Mutating a nanobody against a cupin type-2 domain protein

The target was a cupin type-2 domain-containing protein from unclassified Spirochaetota.

Target sequence: MFKVNIDEIPEEGINRVYMRGVSIRYLILEEFGAPNFEMRYFELSKGAKTSIDEHPYEHEIFVLRGRGILLLNDKPVPLRVNDAVLIEPNEKHRLIQDGDEPFGFLCIVPNGVSQSKKKVDLSYGLSGAN

Starting nanobody, numbered sequentially along the chain: DVQLVESGGGLVQPGGSLRLSCAYSGSVSSITSVDWYRQAPGKERELVAGIFFFEPGYADSTNYADSVKGRFTISRDSAKNTVYLQMNSLKPEDTAVYYCNAEATEDGQEYEYWGQGTQVTVSS

All structures and effects on binding were computed predictions, and none was measured.

The first mutant combined Thr105Tyr and Glu110Gln in CDR3. Thr105 had rested on target Ile52, while Glu110 had touched target Tyr18 and Ser51, hydrogen-bonded to the Ile52 backbone and formed a salt bridge with Arg94. Once both mutations were introduced, the predicted interaction strengthened, and this became the working design. Tyr105 reached target Lys92 as well as Ile52. Gln110 gave up the salt bridge but kept the other contacts and added packing against Ile52. Broader coverage of this target loop may explain the gain, though neither mutation was tested alone.

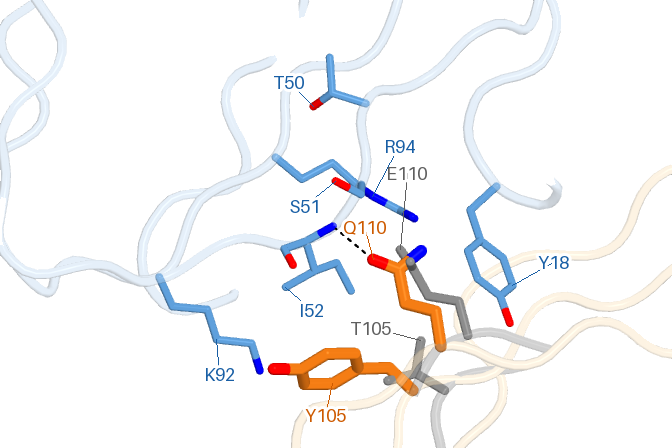
Glu110Gln and Thr105Tyr, with old side chains in gray, new ones in orange and target residues, including Tyr18, Ile52, Lys92 and Arg94, in blue. In every panel, a dashed line is a polar contact in that particular model; some don't hold up in repeat predictions, and the text doesn't count them.

Gln109Glu changed a CDR3 residue that had made no stable contact with the target. In this mutant, predicted recognition was about equal to that of the working design, which was retained. Glu109 found no steady partner either, so its charge probably had little to act on.

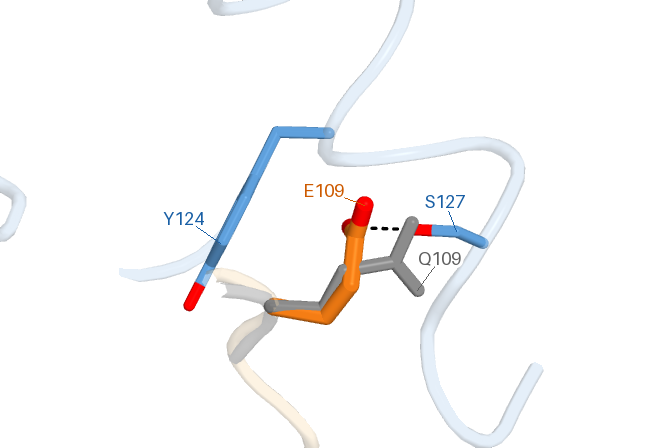
Gln109Glu near target Tyr124 and Ser127, with the old binder superimposed on the new pose.

Tyr105Pro and Gln110Glu altered the tyrosine lying against target Ile52 and Lys92 and the glutamine beside Tyr18, Ser51 and Ile52. Calculations indicated that the pair disfavored complex formation, and it was dropped. Pro105 touched only Ile52. Glu110 recovered the Arg94 salt bridge but lost its packing and backbone hydrogen bond. Glutamate had made those contacts in the starting design, so the rigid proline may have reshaped the loop.

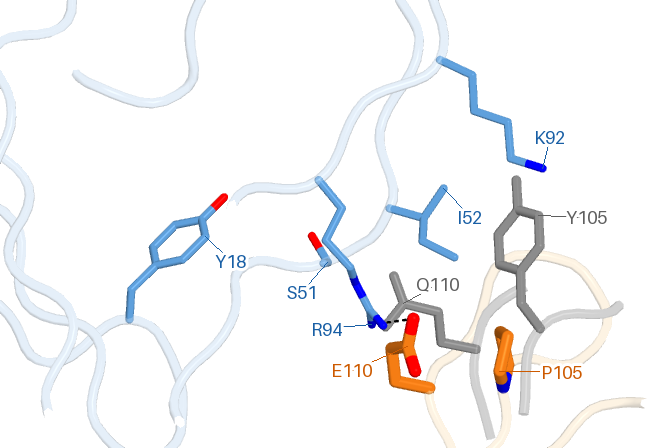
Gln110Glu and Tyr105Pro with target Tyr18, Ser51, Ile52, Lys92 and Arg94.

Next came Asp35Leu in CDR1 and Glu112Asp in CDR3. Asp35 had formed a salt bridge with target Lys49, and Glu112 had formed one with Arg20 while touching Val17. The mutations seemed to diminish predicted affinity greatly and were discarded. The mutant could not be placed reliably on the target, leaving no contacts to interpret. Removing one carboxylate and shortening the other could have disturbed both charge pairs.

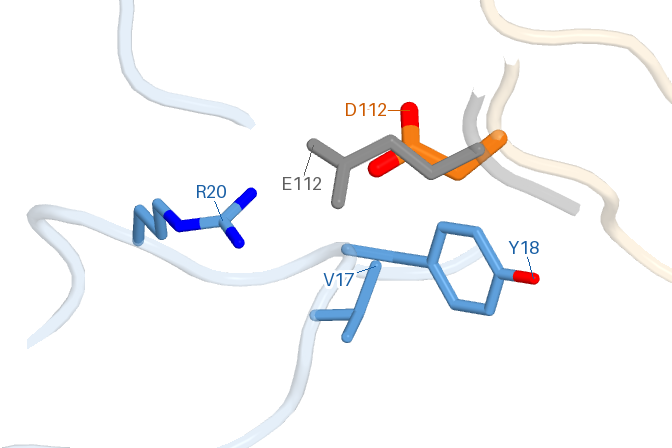
Glu112Asp with target Val17, Tyr18 and Arg20.

Phe54Leu in CDR2 was paired with Glu103Leu in CDR3. Phe54 had covered a hydrophobic patch of target Ile69, Leu71, Pro76 and Ile96, and Glu103 had paired with target Arg94. With these mutations, the binder was predicted to bind much more loosely, so they were set aside. Leu54 reached only Pro76, and Leu103 traded the salt bridge for packing against Tyr18 and Lys49. Either the exposed patch or the lost charge pair could have been responsible.

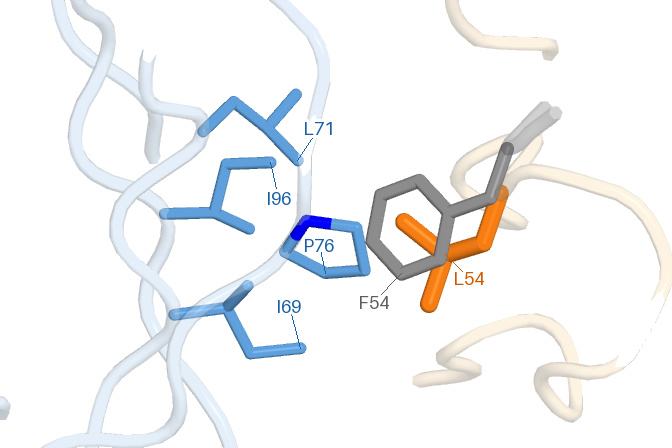
Phe54Leu with target Ile69, Leu71, Pro76 and Ile96.

Phe52Val replaced a CDR2 ring that had leaned on target Lys49 and Ile96. Once it was introduced, the modelled interaction grew stronger, and the mutant became the working design. Valine kept both contacts. Elsewhere, binder Thr32 now met target Ile52 and framework Leu47 met target Gly47, although binder Lys69 came near the like-charged target Lys46. The smaller side chain probably let neighboring parts of the nanobody settle closer.

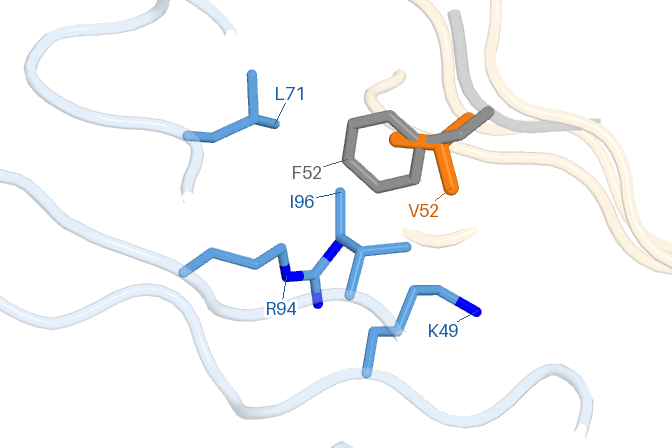
Phe52Val with target Lys49, Leu71, Arg94 and Ile96.

Val28Thr and Ile31Val in CDR1 were tried with Gln109Glu. None of the original residues had steadily touched the target. Predicted recognition in this mutant roughly matched that of the working design, which stayed in place. The replacements also made no lasting contact, which likely explains the tolerance. A salt bridge appeared between binder Glu103 and target Lys49 without evident benefit.

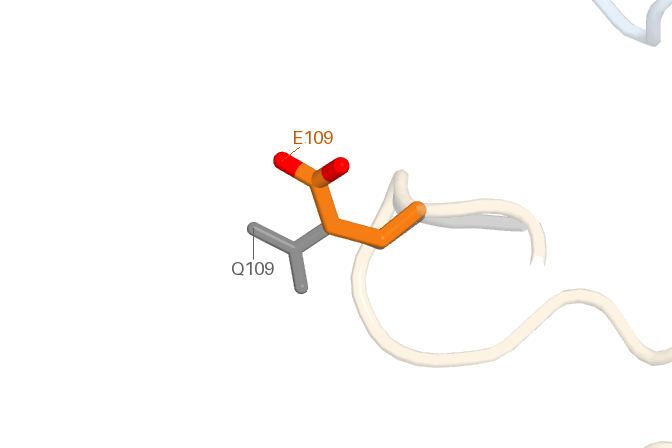
Gln109Glu, with no target residue close enough to be drawn.

Another mutant carried Phe54Asn, Tyr111Lys and Glu112Pro. Phe54 had sat on the target's hydrophobic patch, Tyr111 had grazed target Tyr18, and Glu112 had engaged Val17 and Arg20. Calculations indicated that the set strongly disfavored complex formation, and it was not kept. No dependable binding geometry emerged. Asparagine is small and polar for such a greasy surface, and proline cannot pair with arginine, but the individual effects could not be separated.

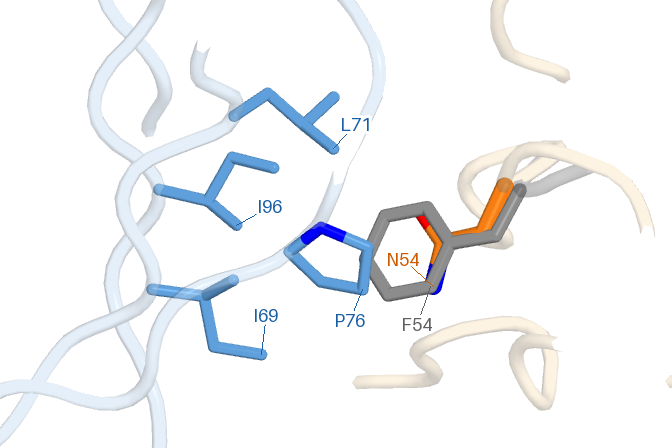
Phe54Asn with target Ile69, Leu71, Pro76 and Ile96, the mutant being superimposed on the earlier design's pose.

Glu55Arg reversed the charge of a CDR2 residue that had lain close to the similarly negative target Asp74. The mutation seemed to reduce predicted affinity sharply, and Glu55 was retained. Arg55 lay against Asp74 and hydrogen-bonded to the backbone of target Asn73, while binder Tyr58 gained contact with target Lys75. No salt bridge formed, but these contacts do not explain so large a loss. An apparent charge clash was thus a poor guide to what to mutate.

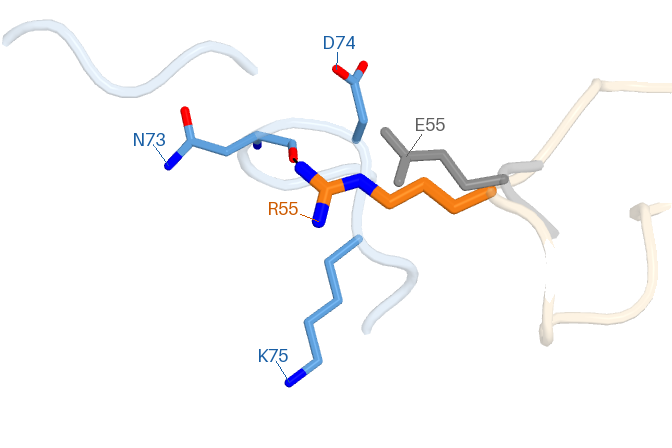
Glu55Arg with target Asn73, Asp74 and Lys75.

Ser33Thr, Asp35Tyr and Val52Tyr all lay around target Lys49. Ser33 had brushed it and Arg94, Asp35 had formed a salt bridge with it, and Val52 had touched it and Ile96. This mutant was predicted to hold the target far more loosely and was abandoned. All three new residues packed against Lys49, both tyrosines hydrogen-bonded to the target Gly47 backbone, and Tyr35 also hydrogen-bonded to Lys49. However, the Asp35 salt bridge was gone, as were the links from binder Thr32 to target Ile52 and binder Tyr105 to target Glu54. Lost charge and added bulk may have outweighed the new contacts.

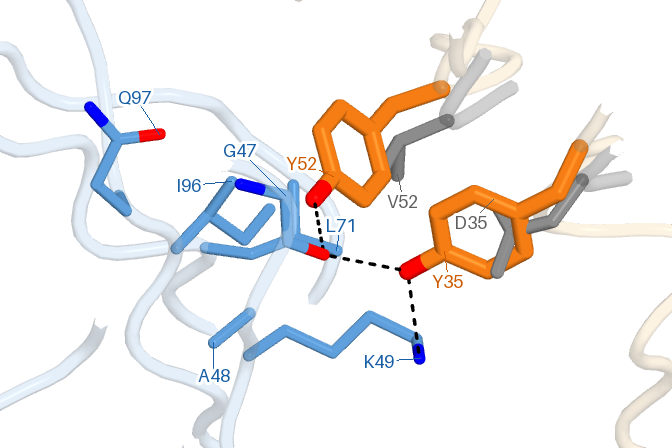
Val52Tyr and Asp35Tyr with target residues including Gly47, Lys49 and Ile96.

Tyr105Phe, Gln110Thr and Tyr111Gln were then combined in CDR3. Tyr105 had packed against target Ile52 and Lys92 and hydrogen-bonded to Glu54. Gln110 had contacted target Tyr18, Ser51 and Ile52, with hydrogen bonds involving backbone atoms, and Tyr111 had lightly touched Tyr18. With the mutations in place, the predicted interaction weakened, so the working design was unchanged. Phe105 kept the packing but lacked the hydroxyl for Glu54, Thr110 only skimmed its partners, and Gln111 had no steady contact. The lost hydrogen bonds and looser fit probably contributed.

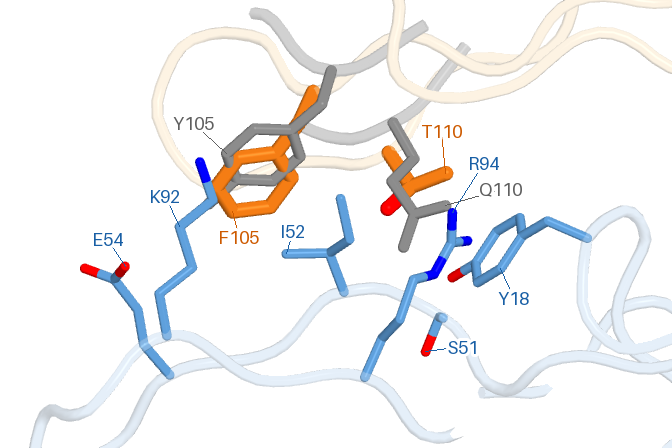
Gln110Thr and Tyr105Phe with target residues including Tyr18, Ile52, Glu54 and Lys92.

Asp35Leu was next tested alone, replacing the salt-bridge partner of target Lys49. In this mutant, predicted recognition was far poorer than in the working design, and Asp35 stayed. Leu35 hardly reached the lysine, and binder Leu47 lost contact with target Gly47. Binder Glu103 picked up a salt bridge to Lys49 but evidently could not compensate. This pointed to a need for negative charge at position 35, consistent with the earlier leucine and tyrosine mutants.

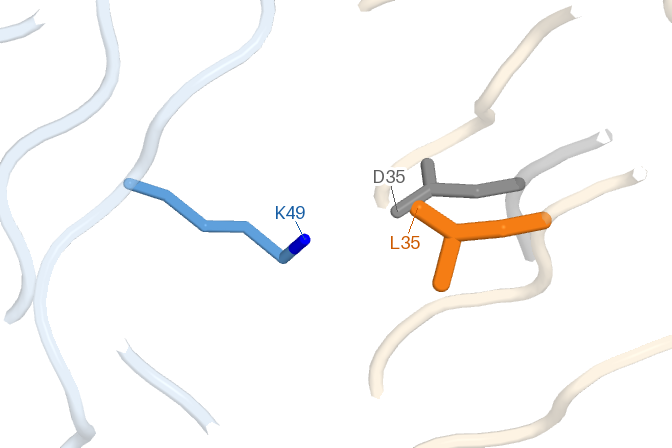
Asp35Leu with target Lys49.

Gln109Glu was tried by itself again, now alongside Val52, with Gln109 still lacking a steady target partner. Calculations indicated that it was essentially neutral toward complex formation, and it was not adopted. Glu109 remained unengaged. The hydrogen bond from binder Tyr105 to target Glu54 disappeared, suggesting that this bond alone mattered little.

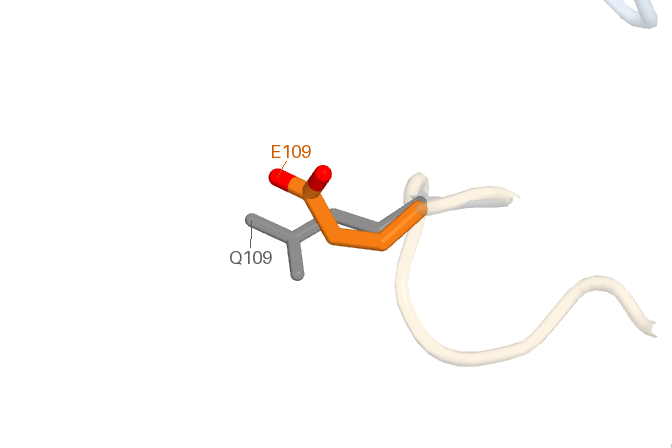
Gln109Glu, shown without target residues because none lies near enough.

Ser33Ala, Gln109Glu and Gln110Asn followed. Ser33 had only grazed target Lys49 and Arg94, Gln109 had been free of steady contacts, and Gln110 had lain against target Tyr18, Ser51 and Ile52. Together the mutations seemed to enhance predicted affinity, and this became the working design. Ala33 packed against Lys49, while the shorter Asn110 preserved the packing and the hydrogen bond to the Ile52 backbone, though not the one to Tyr18. Binder Thr32 gained a hydrogen bond to target Arg94, and Glu103 added a salt bridge to Lys49. Since Gln109Glu had been neutral alone, the gain probably came from Ala33, Asn110 or both.

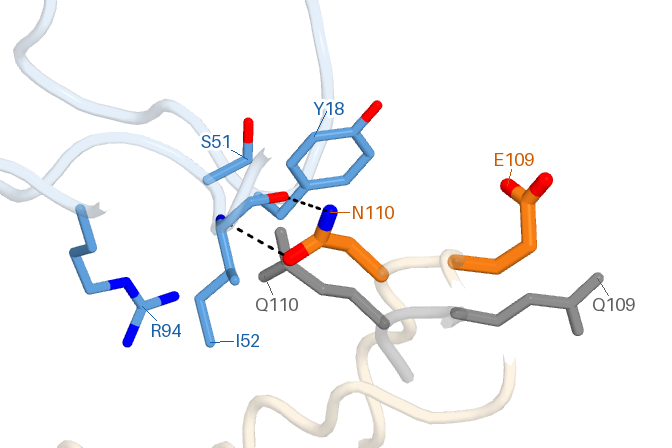
Gln110Asn and Gln109Glu with target Tyr18, Ser51, Ile52 and Arg94.

Val52Leu was joined by Asn101Ser and Glu112Arg in CDR3. Val52 had touched target Lys49 and Ile96, Asn101 had been at the edge of target Arg20, and Glu112 had paired with Arg20 beside Val17. The resulting binder was expected to bind much less tightly and was rejected. Leu52 kept valine's contacts, Ser101 had no stable ones, and Arg112 lost the salt bridge and sat near the positive Lys49. Binder Thr32, Ala33 and Leu47 also lost contacts. Charge reversal facing a basic surface was a plausible cause, though it was not isolated.

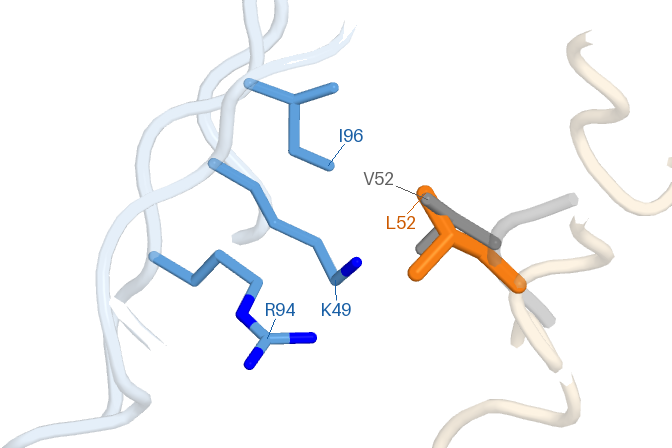
Val52Leu with target Lys49, Arg94 and Ile96.

Val52Thr, Tyr105Phe and Glu112Ala changed the binder residues that had met target Lys49 and Ile96; Ile52, Glu54 and Lys92; and Val17 and Arg20, respectively. Once they were introduced, the computed interaction weakened, and the working design was kept. Thr52 touched only Ile96, Phe105 packed against Glu54 instead of hydrogen-bonding to it, and Ala112 touched Tyr18 with no bridge to Arg20. Contacts from binder Thr32, Ala33 and Leu47 were again lost. The missing salt bridge and reduced packing on Lys49 may both have counted.

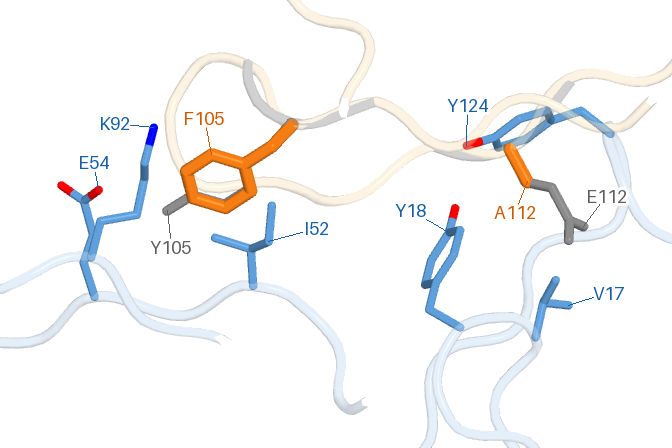
Tyr105Phe and Glu112Ala with target residues including Val17, Tyr18, Ile52, Glu54 and Lys92, the old binder being superimposed on the new pose.

Ala33Asp, Val52Trp and Glu112Tyr replaced two small residues resting on target Lys49 and the glutamate paired with target Arg20. In this mutant, predicted recognition fell far below that of the working design, and it was discarded. No trustworthy complex was obtained, so any explanation is tentative. Tryptophan may have crowded a site that suited valine, and tyrosine could not supply the charge for Arg20.

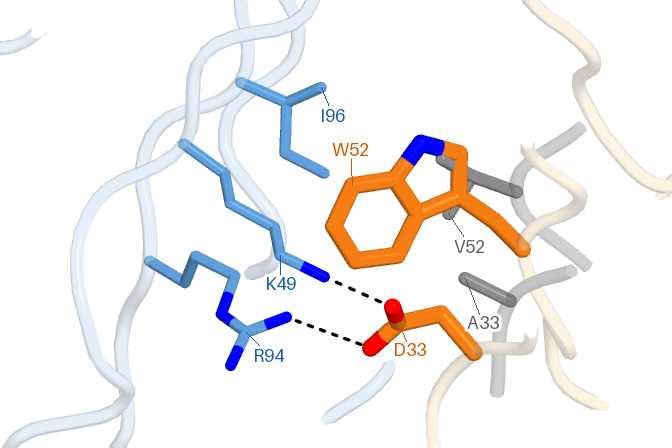
Val52Trp and Ala33Asp with target Lys49, Arg94 and Ile96.

The best design overall carried Ser33Ala, Phe52Val, Thr105Tyr, Gln109Glu and Glu110Asn. It was predicted to bind far better than the starting nanobody, with a confidently modelled interface.

Final sequence: DVQLVESGGGLVQPGGSLRLSCAYSGSVSSITAVDWYRQAPGKERELVAGIVFFEPGYADSTNYADSVKGRFTISRDSAKNTVYLQMNSLKPEDTAVYYCNAEAYEDGENYEYWGQGTQVTVSS

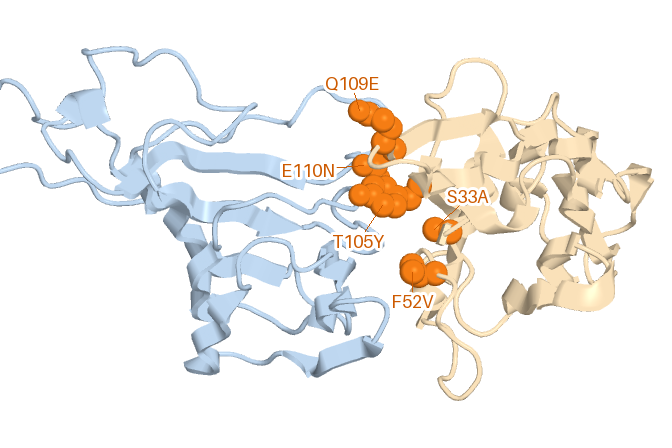
The final complex, with the target in pale blue, the binder in pale orange and side chains that differ from the start as orange spheres.

The predictions favored a binder that met this target's basic residues with acidic side chains: Asp35 for Lys49, Glu103 for Lys49 and Arg94, and Glu112 for Arg20. The evidence was clearest for Asp35, since the others were only mutated in combinations. Framework Asp66 and Lys69 also formed salt bridges, with target Lys46 and Asp100, but were never varied.

Around these charges, the predictions favored the broad ring of Phe54 on target Ile69, Leu71, Pro76 and Ile96, and compact nonpolar residues beside target Lys49, namely Val52 and possibly Ala33. Along the target loop bearing Ile52, the preferred designs had tyrosine at binder position 105 and a neutral amide at 110 that could hydrogen-bond to the backbone. Binder positions 28, 31 and 109 tolerated the conservative changes tried. The predictions argued against removing the acidic anchors, shrinking Phe54, placing large rings at binder position 52 or introducing arginine at 55, even where the replacement made new contacts.